# Fitting a minibinder to the DjlA N-terminal domain

The surface this binder covers is a patch of helices and an adjoining loop, with aromatic and aliphatic side chains set among charged ones. It belongs to a co-chaperone DjlA N-terminal domain-containing protein from Sandaracinus amylolyticus, and the binder is a 93-residue minibinder. Nothing here is measured: every structure and every effect on binding is a computer prediction.

Target sequence: MDFTQLNPQERLALAALVRTMLRLDRSYSSEESERLHAIAEELGDPEAFWEAIERAAQSVTNERELEAVTRGVTRPESRELMLDVLESVAAAEVESSAELKMLADLRALWNMPAPA

Starting binder: SEEEERILRFLVSEAIELLRMLLESSSEEERKEIEELIERLESGGVSMRYIAEVFREIKDRSKNNPDIRRRLYEVRAVFYIFGMDEEELERAQ

Computed backbone of the complex, before any changes:
């Protein structure tokens, strides 16, 4: 499954989650930039990925709105794609306890097991 | 803060690179305007608000240049992730 197979609500949720994770430590390294570029290319439509982040910044502005768009992601394959992307972003920097908690909370919300 | 200053320097550097790419395809009249933007950015002391205006100028001038537009969207995403918080975004609208 790739980014072009996500529906508009799922694209917004992914962008909002990626943005939220990156803002947890408020830093932007060359490793993070390279990882985001690779993710954008793997999702098949880099320009759409960047546009979705801008849209998320404008329309998902608080924790309640983030939870709402996240709960709207119901397809298991979409959930797996988004967790893979978020784990990739977290791996591009020193994982913080906040990033690990975010991933754990998301898995709990989606009723998914912790990774092996 | 040190992180805000680092993000601003990154955005300024990227804006200058995008403007230099625009120079390669600009008319003689447009070149003078673009060079003035580059000089202002290079002189320092610019704000996040000014950077947002420069990105708007680049967007308006690059409608038919997909390479510039693609890179601009990435740089704007970084701006929206790290460069403005919710309060600043509300004031900018």
């Amino acid at each position: 499954m790739d980014f072009t197979q996500l529906n508009p609500q799922e694209r917004l949720a992914l962008a909002a989650l990626v943005r939220t994770m990156l803002r947890l430590d408020r830093s932007y390294s060359s490793e993070e930039s390279e990882r985001l570029h690779a993710i954008a290319e793997e999702l098949g439509d880099p320009e759409a990925f960047w546009e979705a982040i801008e849209r998320a910044a404008q329309s998902v502005t608080n924790e309640r709105e983030l939870e709402a768009v996240t709960r709207g992601v119901t397809r298991p394959e979409s959930r797996e794609l988004m967790l893979d992307v978020l784990e990739s972003v977290a791996a591009a920097e020193v994982e913080s306890s906040a990033e690990l908690k975010m991933l754990a909370d998301l898995r709990a919300l989606w009723n998914m097991p912790a990774p092996a | 803060s040190e992180e805000e200053e680092r993000i601003l320097r990154f955005l300024v550097s990227e804006a200058i690179e995008l403007l230099r790419m625009l120079l390669e395809s600009s008319s003689e009249e447009e070149r003078k305007e673009i060079e003035e933007l580059i000089e202002r950015l290079e002189s320092g002391g610019v704000s996040m608000r000014y950077i947002a205006e420069v990105f708007r100028e680049i967007k308006d001038r690059s409608k038919n240049n997909p390479d510039i537009r693609r890179r601009l969207y990435e740089v704007r995403a970084v701006f929206y992730i790290f460069g403005m918080d919710e309060e600043e975004l509300e004031r900018a609208q």

At the start, the binder's fourth helix makes most of the contacts. Its Tyr73, Glu74 and Ala77 gather around the target's Trp50, its Ile81 meets the target's Leu22 and Ile53, and its Val78 and Phe82 join Phe10 of the first helix against the target's Tyr28. Each round mutates the best design so far and is compared with it.

## Round 1: L89F

In terms of predicted binding, is the L89F variant an improvement or a regression? Neither; it performs on par. The binder's Leu89 sits in a loop with no lasting hold on the target, and the larger phenylalanine finds none either. Leucine stays.

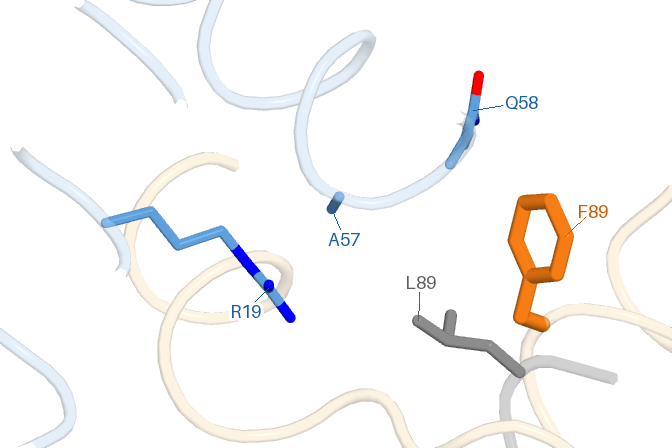
L89F near the target's Arg19, Ala57 and Gln58, with the old side chain gray, the new one orange and target residues blue. The close-ups each come from a single predicted structure, whose polar contacts are dashed; the text follows the consensus of the predictions, so the two can differ.

## Round 2: R69L

What happens to predicted affinity when R69L is introduced? It holds steady. The binder's Arg69, in helix 4, only grazes the target's Glu47, and leucine makes no stable contact. The binder's Tyr73 also loses its hydrogen bond and packing with the target's Glu51, apparently at little cost. The mutation is not kept.

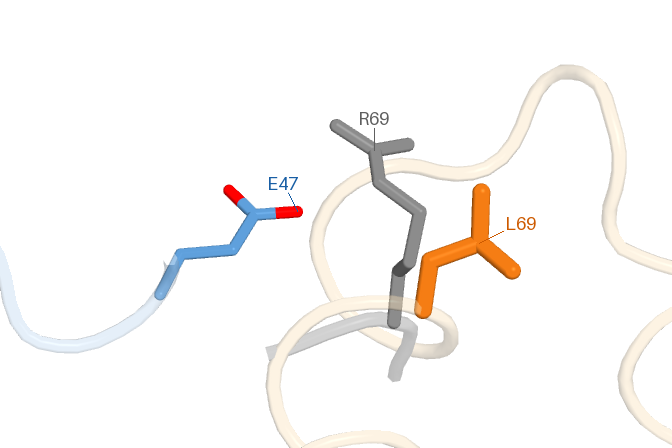
R69L beside the target's Glu47.

## Round 3: R70Y and F82Q

In what direction, if any, would R70Y and F82Q move predicted binding? Downward, and the variant cannot be placed reliably on the target. In helix 4 of the binder, Arg70 only brushes the target's Trp50, while Phe82 rests against its Leu22, Arg26, Ser27 and Tyr28. A polar glutamine may fill that site poorly, but either mutation could be responsible. Both are dropped.

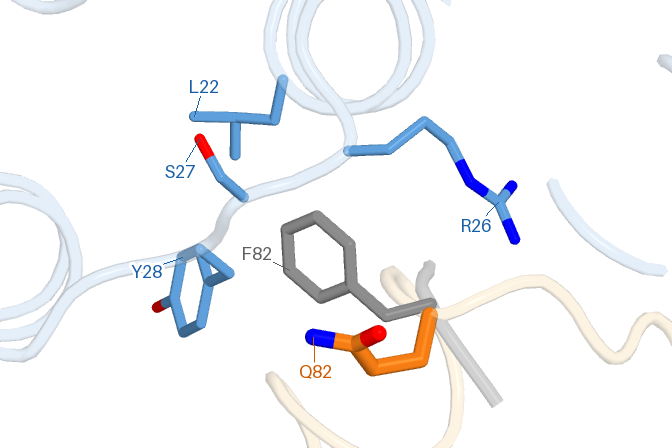
F82Q among the target's Leu22, Arg26, Ser27 and Tyr28.

## Round 4: R6Q

Is R6Q predicted to bind better or worse? About the same. The binder's Arg6, in helix 1, skims the target's Ser27 and Tyr28, and glutamine skims only Tyr28. The positive charge seems to matter little at this edge, and the design stays as it is.

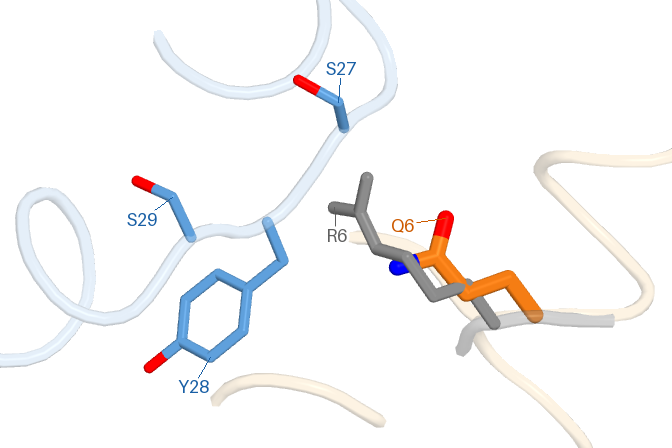
R6Q near the target's Ser27, Tyr28 and Ser29.

## Round 5: V78I

What does V78I do to computed affinity? It rises sharply. Both side chains lie against the target's Tyr28 from helix 4, and isoleucine's extra carbon probably fills the space beside the ring more snugly.

The target's Arg23 also gains a backbone hydrogen bond with the binder's Tyr80 and a salt bridge with its Glu88, while the binder's Tyr73 loses its packing with the target's Glu47 and its hydrogen bond to Glu51. This becomes the best design so far.

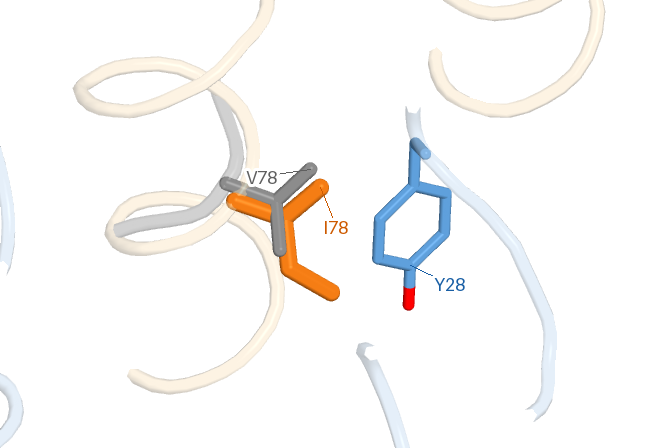
V78I against the target's Tyr28.

## Round 6: E74Q and A77G

Which way would E74Q and A77G move modelled binding? Steeply downward. At binder position 74, glutamine keeps glutamate's hydrogen bond to the target's His37 and its packing with His37 and Trp50. One turn along helix 4, Ala77 nestles against the target's Trp50 and Ile53, which glycine hardly reaches.

The backbone hydrogen bond from the binder's Tyr80 to the target's Arg23 also goes. Glycine removes a methyl group and tends to loosen helices, but this pair cannot show which mutation does the harm. Neither is kept.

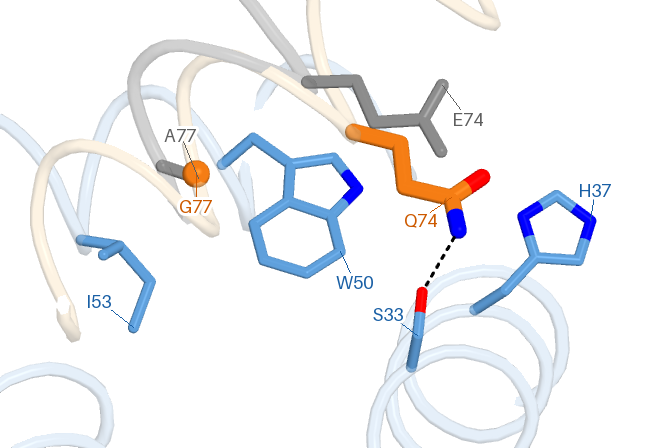
E74Q and A77G with the target's Ser33, His37, Trp50 and Ile53.

## Round 7: A92L

For predicted binding, is A92L a gain or a loss? A gain. Ala92, in the binder's tail, makes only glancing contact with the target's Thr61, whereas leucine settles against its Gln58. The longer nonpolar side chain plausibly anchors the tail, although the binder's Tyr73 stops packing with the target's Glu51. Leu92 joins Ile78 in the best design so far.

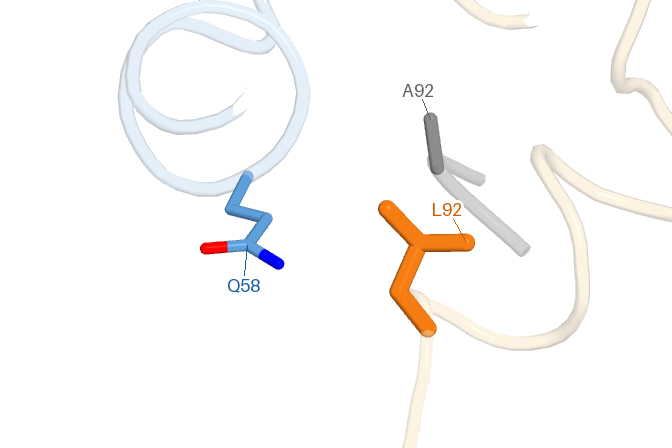
A92L by the target's Gln58, with the old binder laid onto the new pose.

## Round 8: E74Q

What happens to predicted affinity with E74Q alone? It falls a long way. Glutamine again keeps the contacts with the target's His37 and Trp50, so these do not explain the drop.

Elsewhere, the binder's Arg70 loses the salt bridge it now forms with the target's Glu47, and the binder's Ile7 leaves the target's Tyr28, suggesting a shift across the interface. E74Q is discarded, and it could account for the loss in round 6 without any help from glycine.

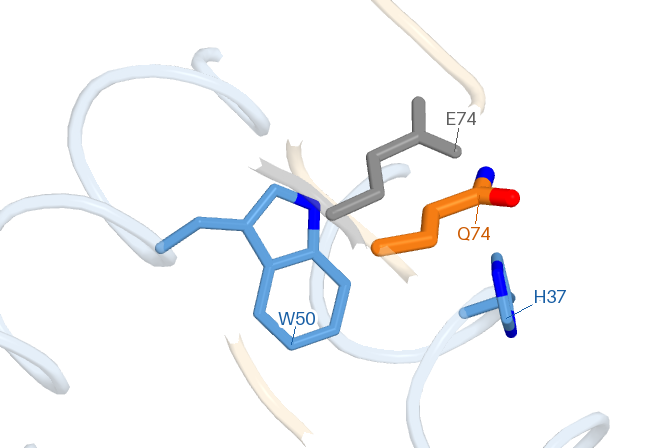
E74Q beside the target's His37 and Trp50.

## Round 9: Y80F

In what direction would Y80F move computed binding? It stays put. Phenylalanine at this helix 4 position keeps the packing with the target's Glu54 and Ala57, along with the backbone hydrogen bonds to its Arg19 and Arg23. The ring and main chain appear to do the work, leaving the hydroxyl dispensable. Tyrosine remains.

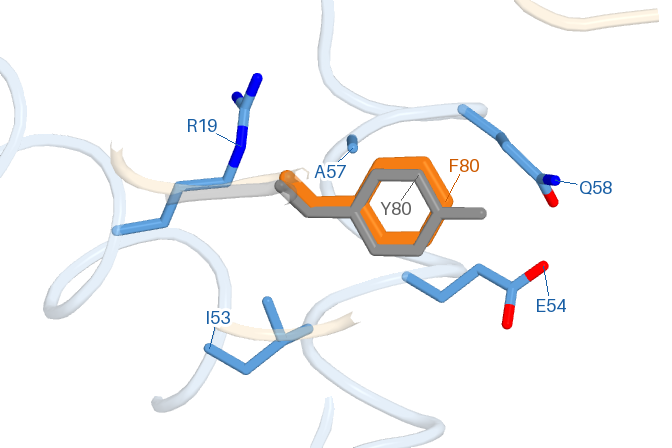
Y80F among the target's Arg19, Ile53, Glu54, Ala57 and Gln58.

## Round 10: R70T

Is R70T an improvement or a regression in predicted binding? A large regression. The binder's Arg70 lies along the target's Glu47 and pairs with its charge, while the short, neutral threonine offers only a hydrogen bond.

The binder's Ile7, Tyr80 and Ile81 also lose contacts with the target's Tyr28, Arg23 and Leu36, respectively. The salt bridge may help hold helix 4 in position, and arginine stays.

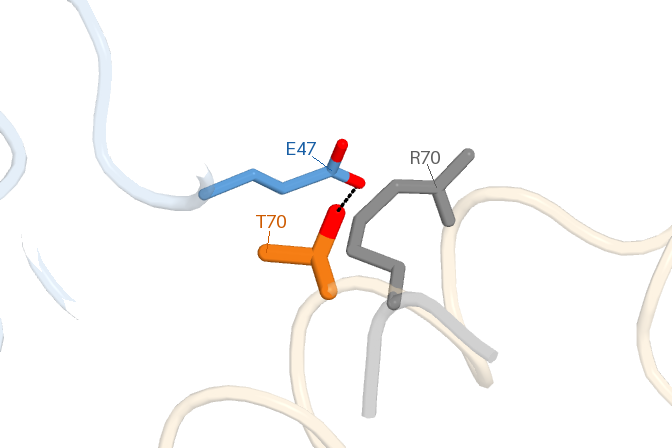
R70T opposite the target's Glu47.

## Round 11: E3Q

How does expected affinity respond to E3Q? It drops heavily. The binder's Glu3, early in helix 1, rests on the target's Ser27; glutamine instead lies against its Arg26 and hydrogen bonds to that residue's backbone.

Meanwhile the binder's Ile7 parts from the target's Tyr28, and its Arg70 from the target's Glu47. The new bond apparently cannot make up for these losses, or for removing a negative charge near an arginine. Glutamate is retained.

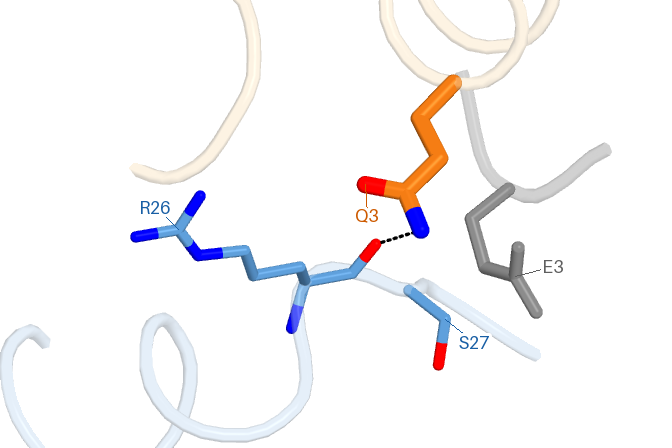
E3Q next to the target's Arg26 and Ser27.

## Round 12: F10T and E74Q

Where would F10T and E74Q take predicted binding? Far downward, with no dependable arrangement of the complex. Threonine removes the helix 1 ring that meets the target's Tyr28, and glutamine replaces the glutamate facing its His37 and Trp50. Since E74Q is already costly alone, the effect of F10T remains unknown. Both are set aside.

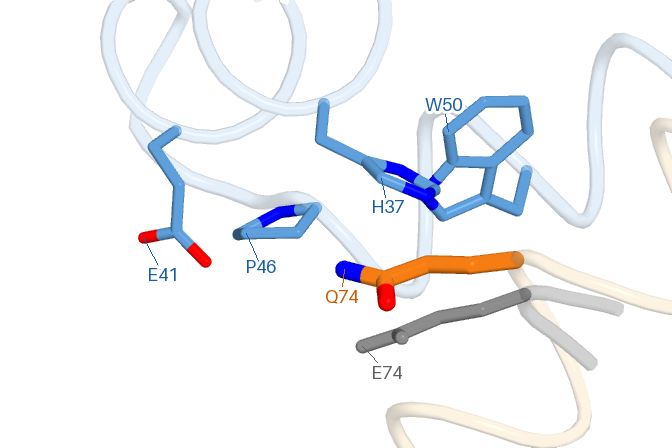
E74Q with the target's His37, Glu41, Pro46 and Trp50.

## Round 13: I78Y and I81D

Do I78Y and I81D improve or worsen modelled binding? They worsen it greatly, and the binder's placement becomes uncertain. Its Ile78 adjoins the target's Tyr28, and its Ile81 sits among the target's Arg19, Leu22, Leu36 and Ile53, with a backbone hydrogen bond to Arg23.

Tyrosine may crowd the first site, and aspartate would put a charge in the largely greasy second, though their effects cannot be separated. Both isoleucines stay.

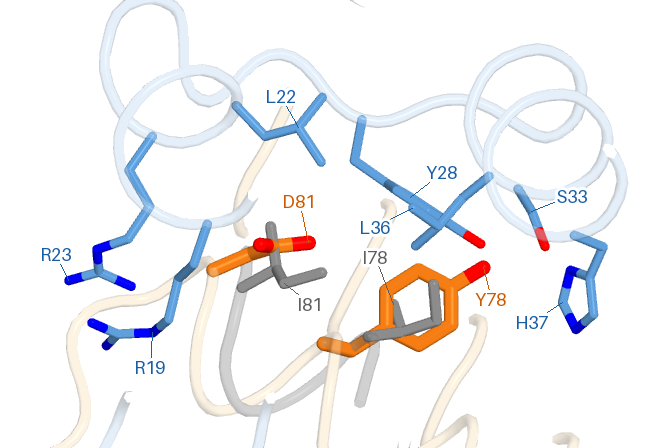
I78Y and I81D near the target's Leu22, Tyr28 and Leu36, with the variant laid onto the earlier design's pose.

## Round 14: I81M

What becomes of predicted affinity with I81M? It falls steeply, and again no trustworthy complex emerges. Methionine is nonpolar like isoleucine, but longer, unbranched and more flexible. The pocket around the target's Leu22, Leu36 and Ile53 therefore seems to select for shape as well as greasiness. The mutation is dropped.

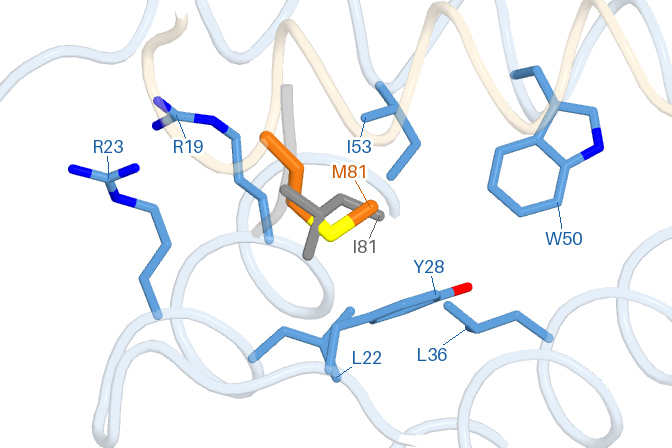
I81M among the target's Arg19, Leu22, Leu36 and Ile53.

## Round 15: E74A and R76L

In which direction would E74A and R76L move predicted binding? Upward. Alanine gives up the hydrogen bond to the target's His37 but still fits against His37 and Trp50. Leucine gives up Arg76's salt bridge to the target's Glu54, which instead pairs with Lys59 from the binder's third helix.

The binder's Tyr73 gains packing with the target's Trp50 and Glu51, while its Phe82 loses the target's Leu22 and Arg26. Neither mutation can be credited alone, but position 74 evidently can do without a negative charge, so charge loss is an incomplete explanation for E74Q. Both enter the best design so far.

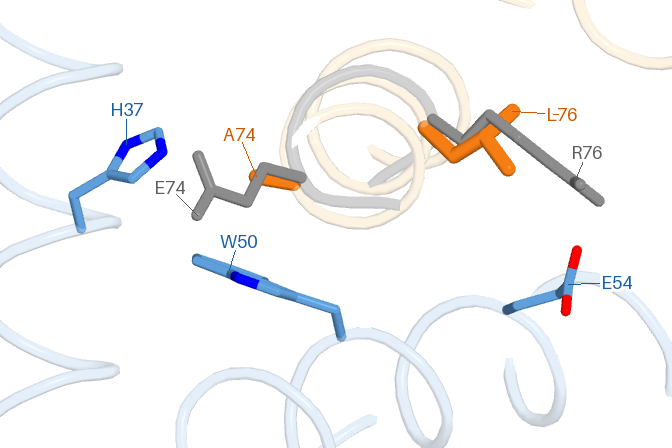
E74A and R76L facing the target's His37, Trp50 and Glu54.

## Round 16: M84Y

Is M84Y a step forward or back for computed binding? A long step back. The binder's Met84, in the loop after helix 4, lightly touches the target's Arg19, and tyrosine finds no stable partner.

Farther along, the binder's Glu88 loses a salt bridge to the target's Arg19, and its Leu92 leaves the target's Gln58. The bulky ring may displace the tail. Methionine stays.

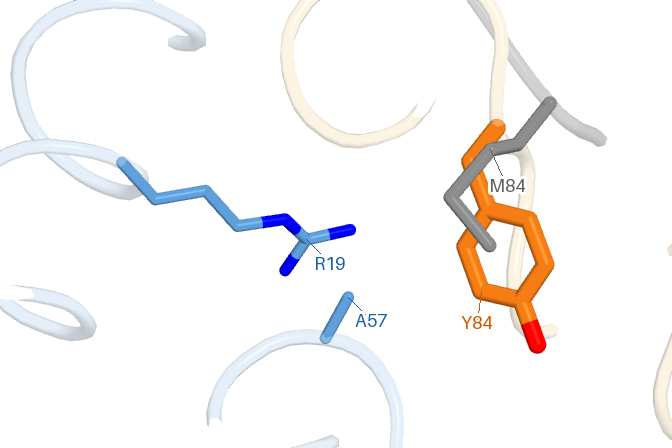
M84Y near the target's Arg19 and Ala57.

## Round 17: Y73W and G83L

What happens to expected affinity when Y73W and G83L are introduced? It plunges, and the model cannot settle on how the proteins meet. The binder's Tyr73 lies against the target's Trp50 and Glu51, where tryptophan might be too large. Its Gly83, close to the target's Arg23 and Arg26, may allow a turn after helix 4 that leucine resists. Either could be at fault, and neither is kept.

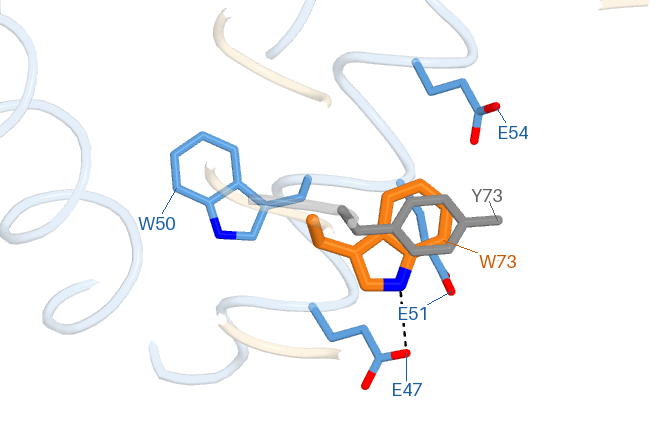
Y73W among the target's Glu47, Trp50, Glu51 and Glu54.

## Round 18: L92P

Which way would L92P move predicted binding? Far downward. Proline gives up leucine's hold on the target's Gln58, while the binder's Glu88 and Ile81 lose the target's Arg19 and Leu36, respectively. Together with the earlier alanine, this suggests the tail benefits from a side chain with reach; proline's rigid backbone may add to the cost. Leucine is retained.

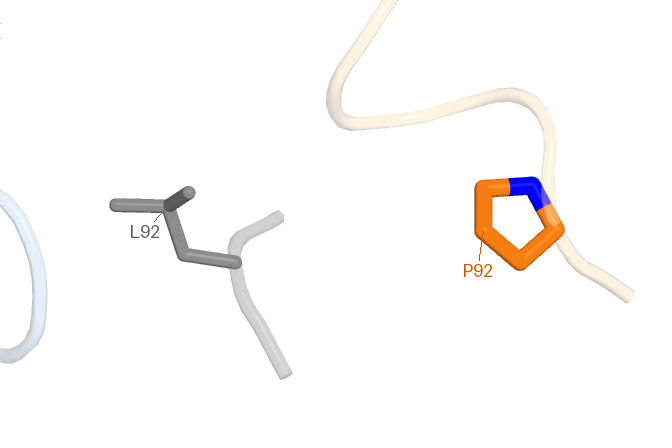
L92P, with the old binder laid onto the new pose and no target residue close enough to draw.

## Round 19: I7P

For modelled binding, is I7P an improvement or a regression? A severe regression. Proline still touches the target's Tyr28, as the binder's Ile7 does, but it lacks a backbone amide hydrogen and probably distorts helix 1. The binder's Tyr73, Ala77 and Leu92 lose contact with the target's Glu51, Ile53 and Gln58, respectively. The mutation is discarded.

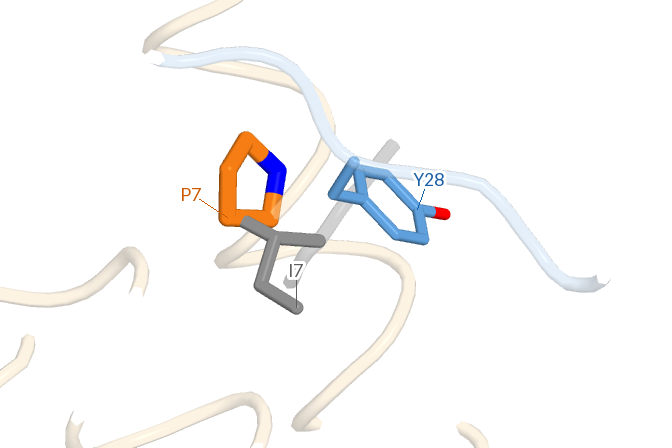
I7P against the target's Tyr28.

## What does this target want from a binder?

The best design overall comes from round 15 and carries E74A, R76L, V78I and A92L. It is predicted to bind far better than the starting design, with a confidently modelled interface.

Final binder: SEEEERILRFLVSEAIELLRMLLESSSEEERKEIEELIERLESGGVSMRYIAEVFREIKDRSKNNPDIRRRLYAVLAIFYIFGMDEEELERLQ

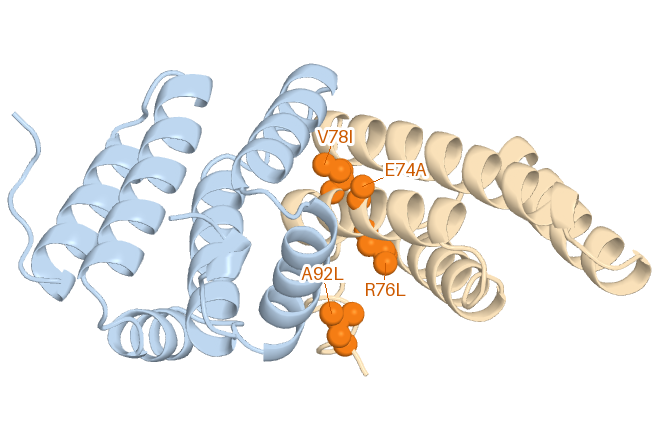
The whole final complex, with the target pale blue, the binder pale orange and side chains that differ from the start as orange spheres.

The predictions favor a closely fitted nonpolar face on helix 4. That means isoleucine at binder position 81 for the target's Leu22, Leu36 and Ile53, and isoleucine at 78 for its Tyr28, which the binder's Ile7, Phe10 and Phe82 also surround. The target's Trp50 is met by the binder's Tyr73 and small alanines at 74 and 77, with Ala74 tested only alongside Leu76. Either tyrosine or phenylalanine serves at binder position 80, and leucine at 92 reaches the target's Gln58.

Around that face, the predictions favor complementary charges. The binder's Arg70 pairs with the target's Glu47, and its Lys59 with Glu54. The binder's Asp85 meets the target's Arg26, and its Glu88 meets Arg19, Arg23 and Arg26. Of these pairing residues, only Arg70 is tested by mutation.

They disfavor glutamine at binder positions 3 and 74, threonine at 70, methionine at 81, tyrosine at 84 and proline at 7 or 92. Even a mutation that looks conservative, or keeps its local contacts, can carry a large predicted cost.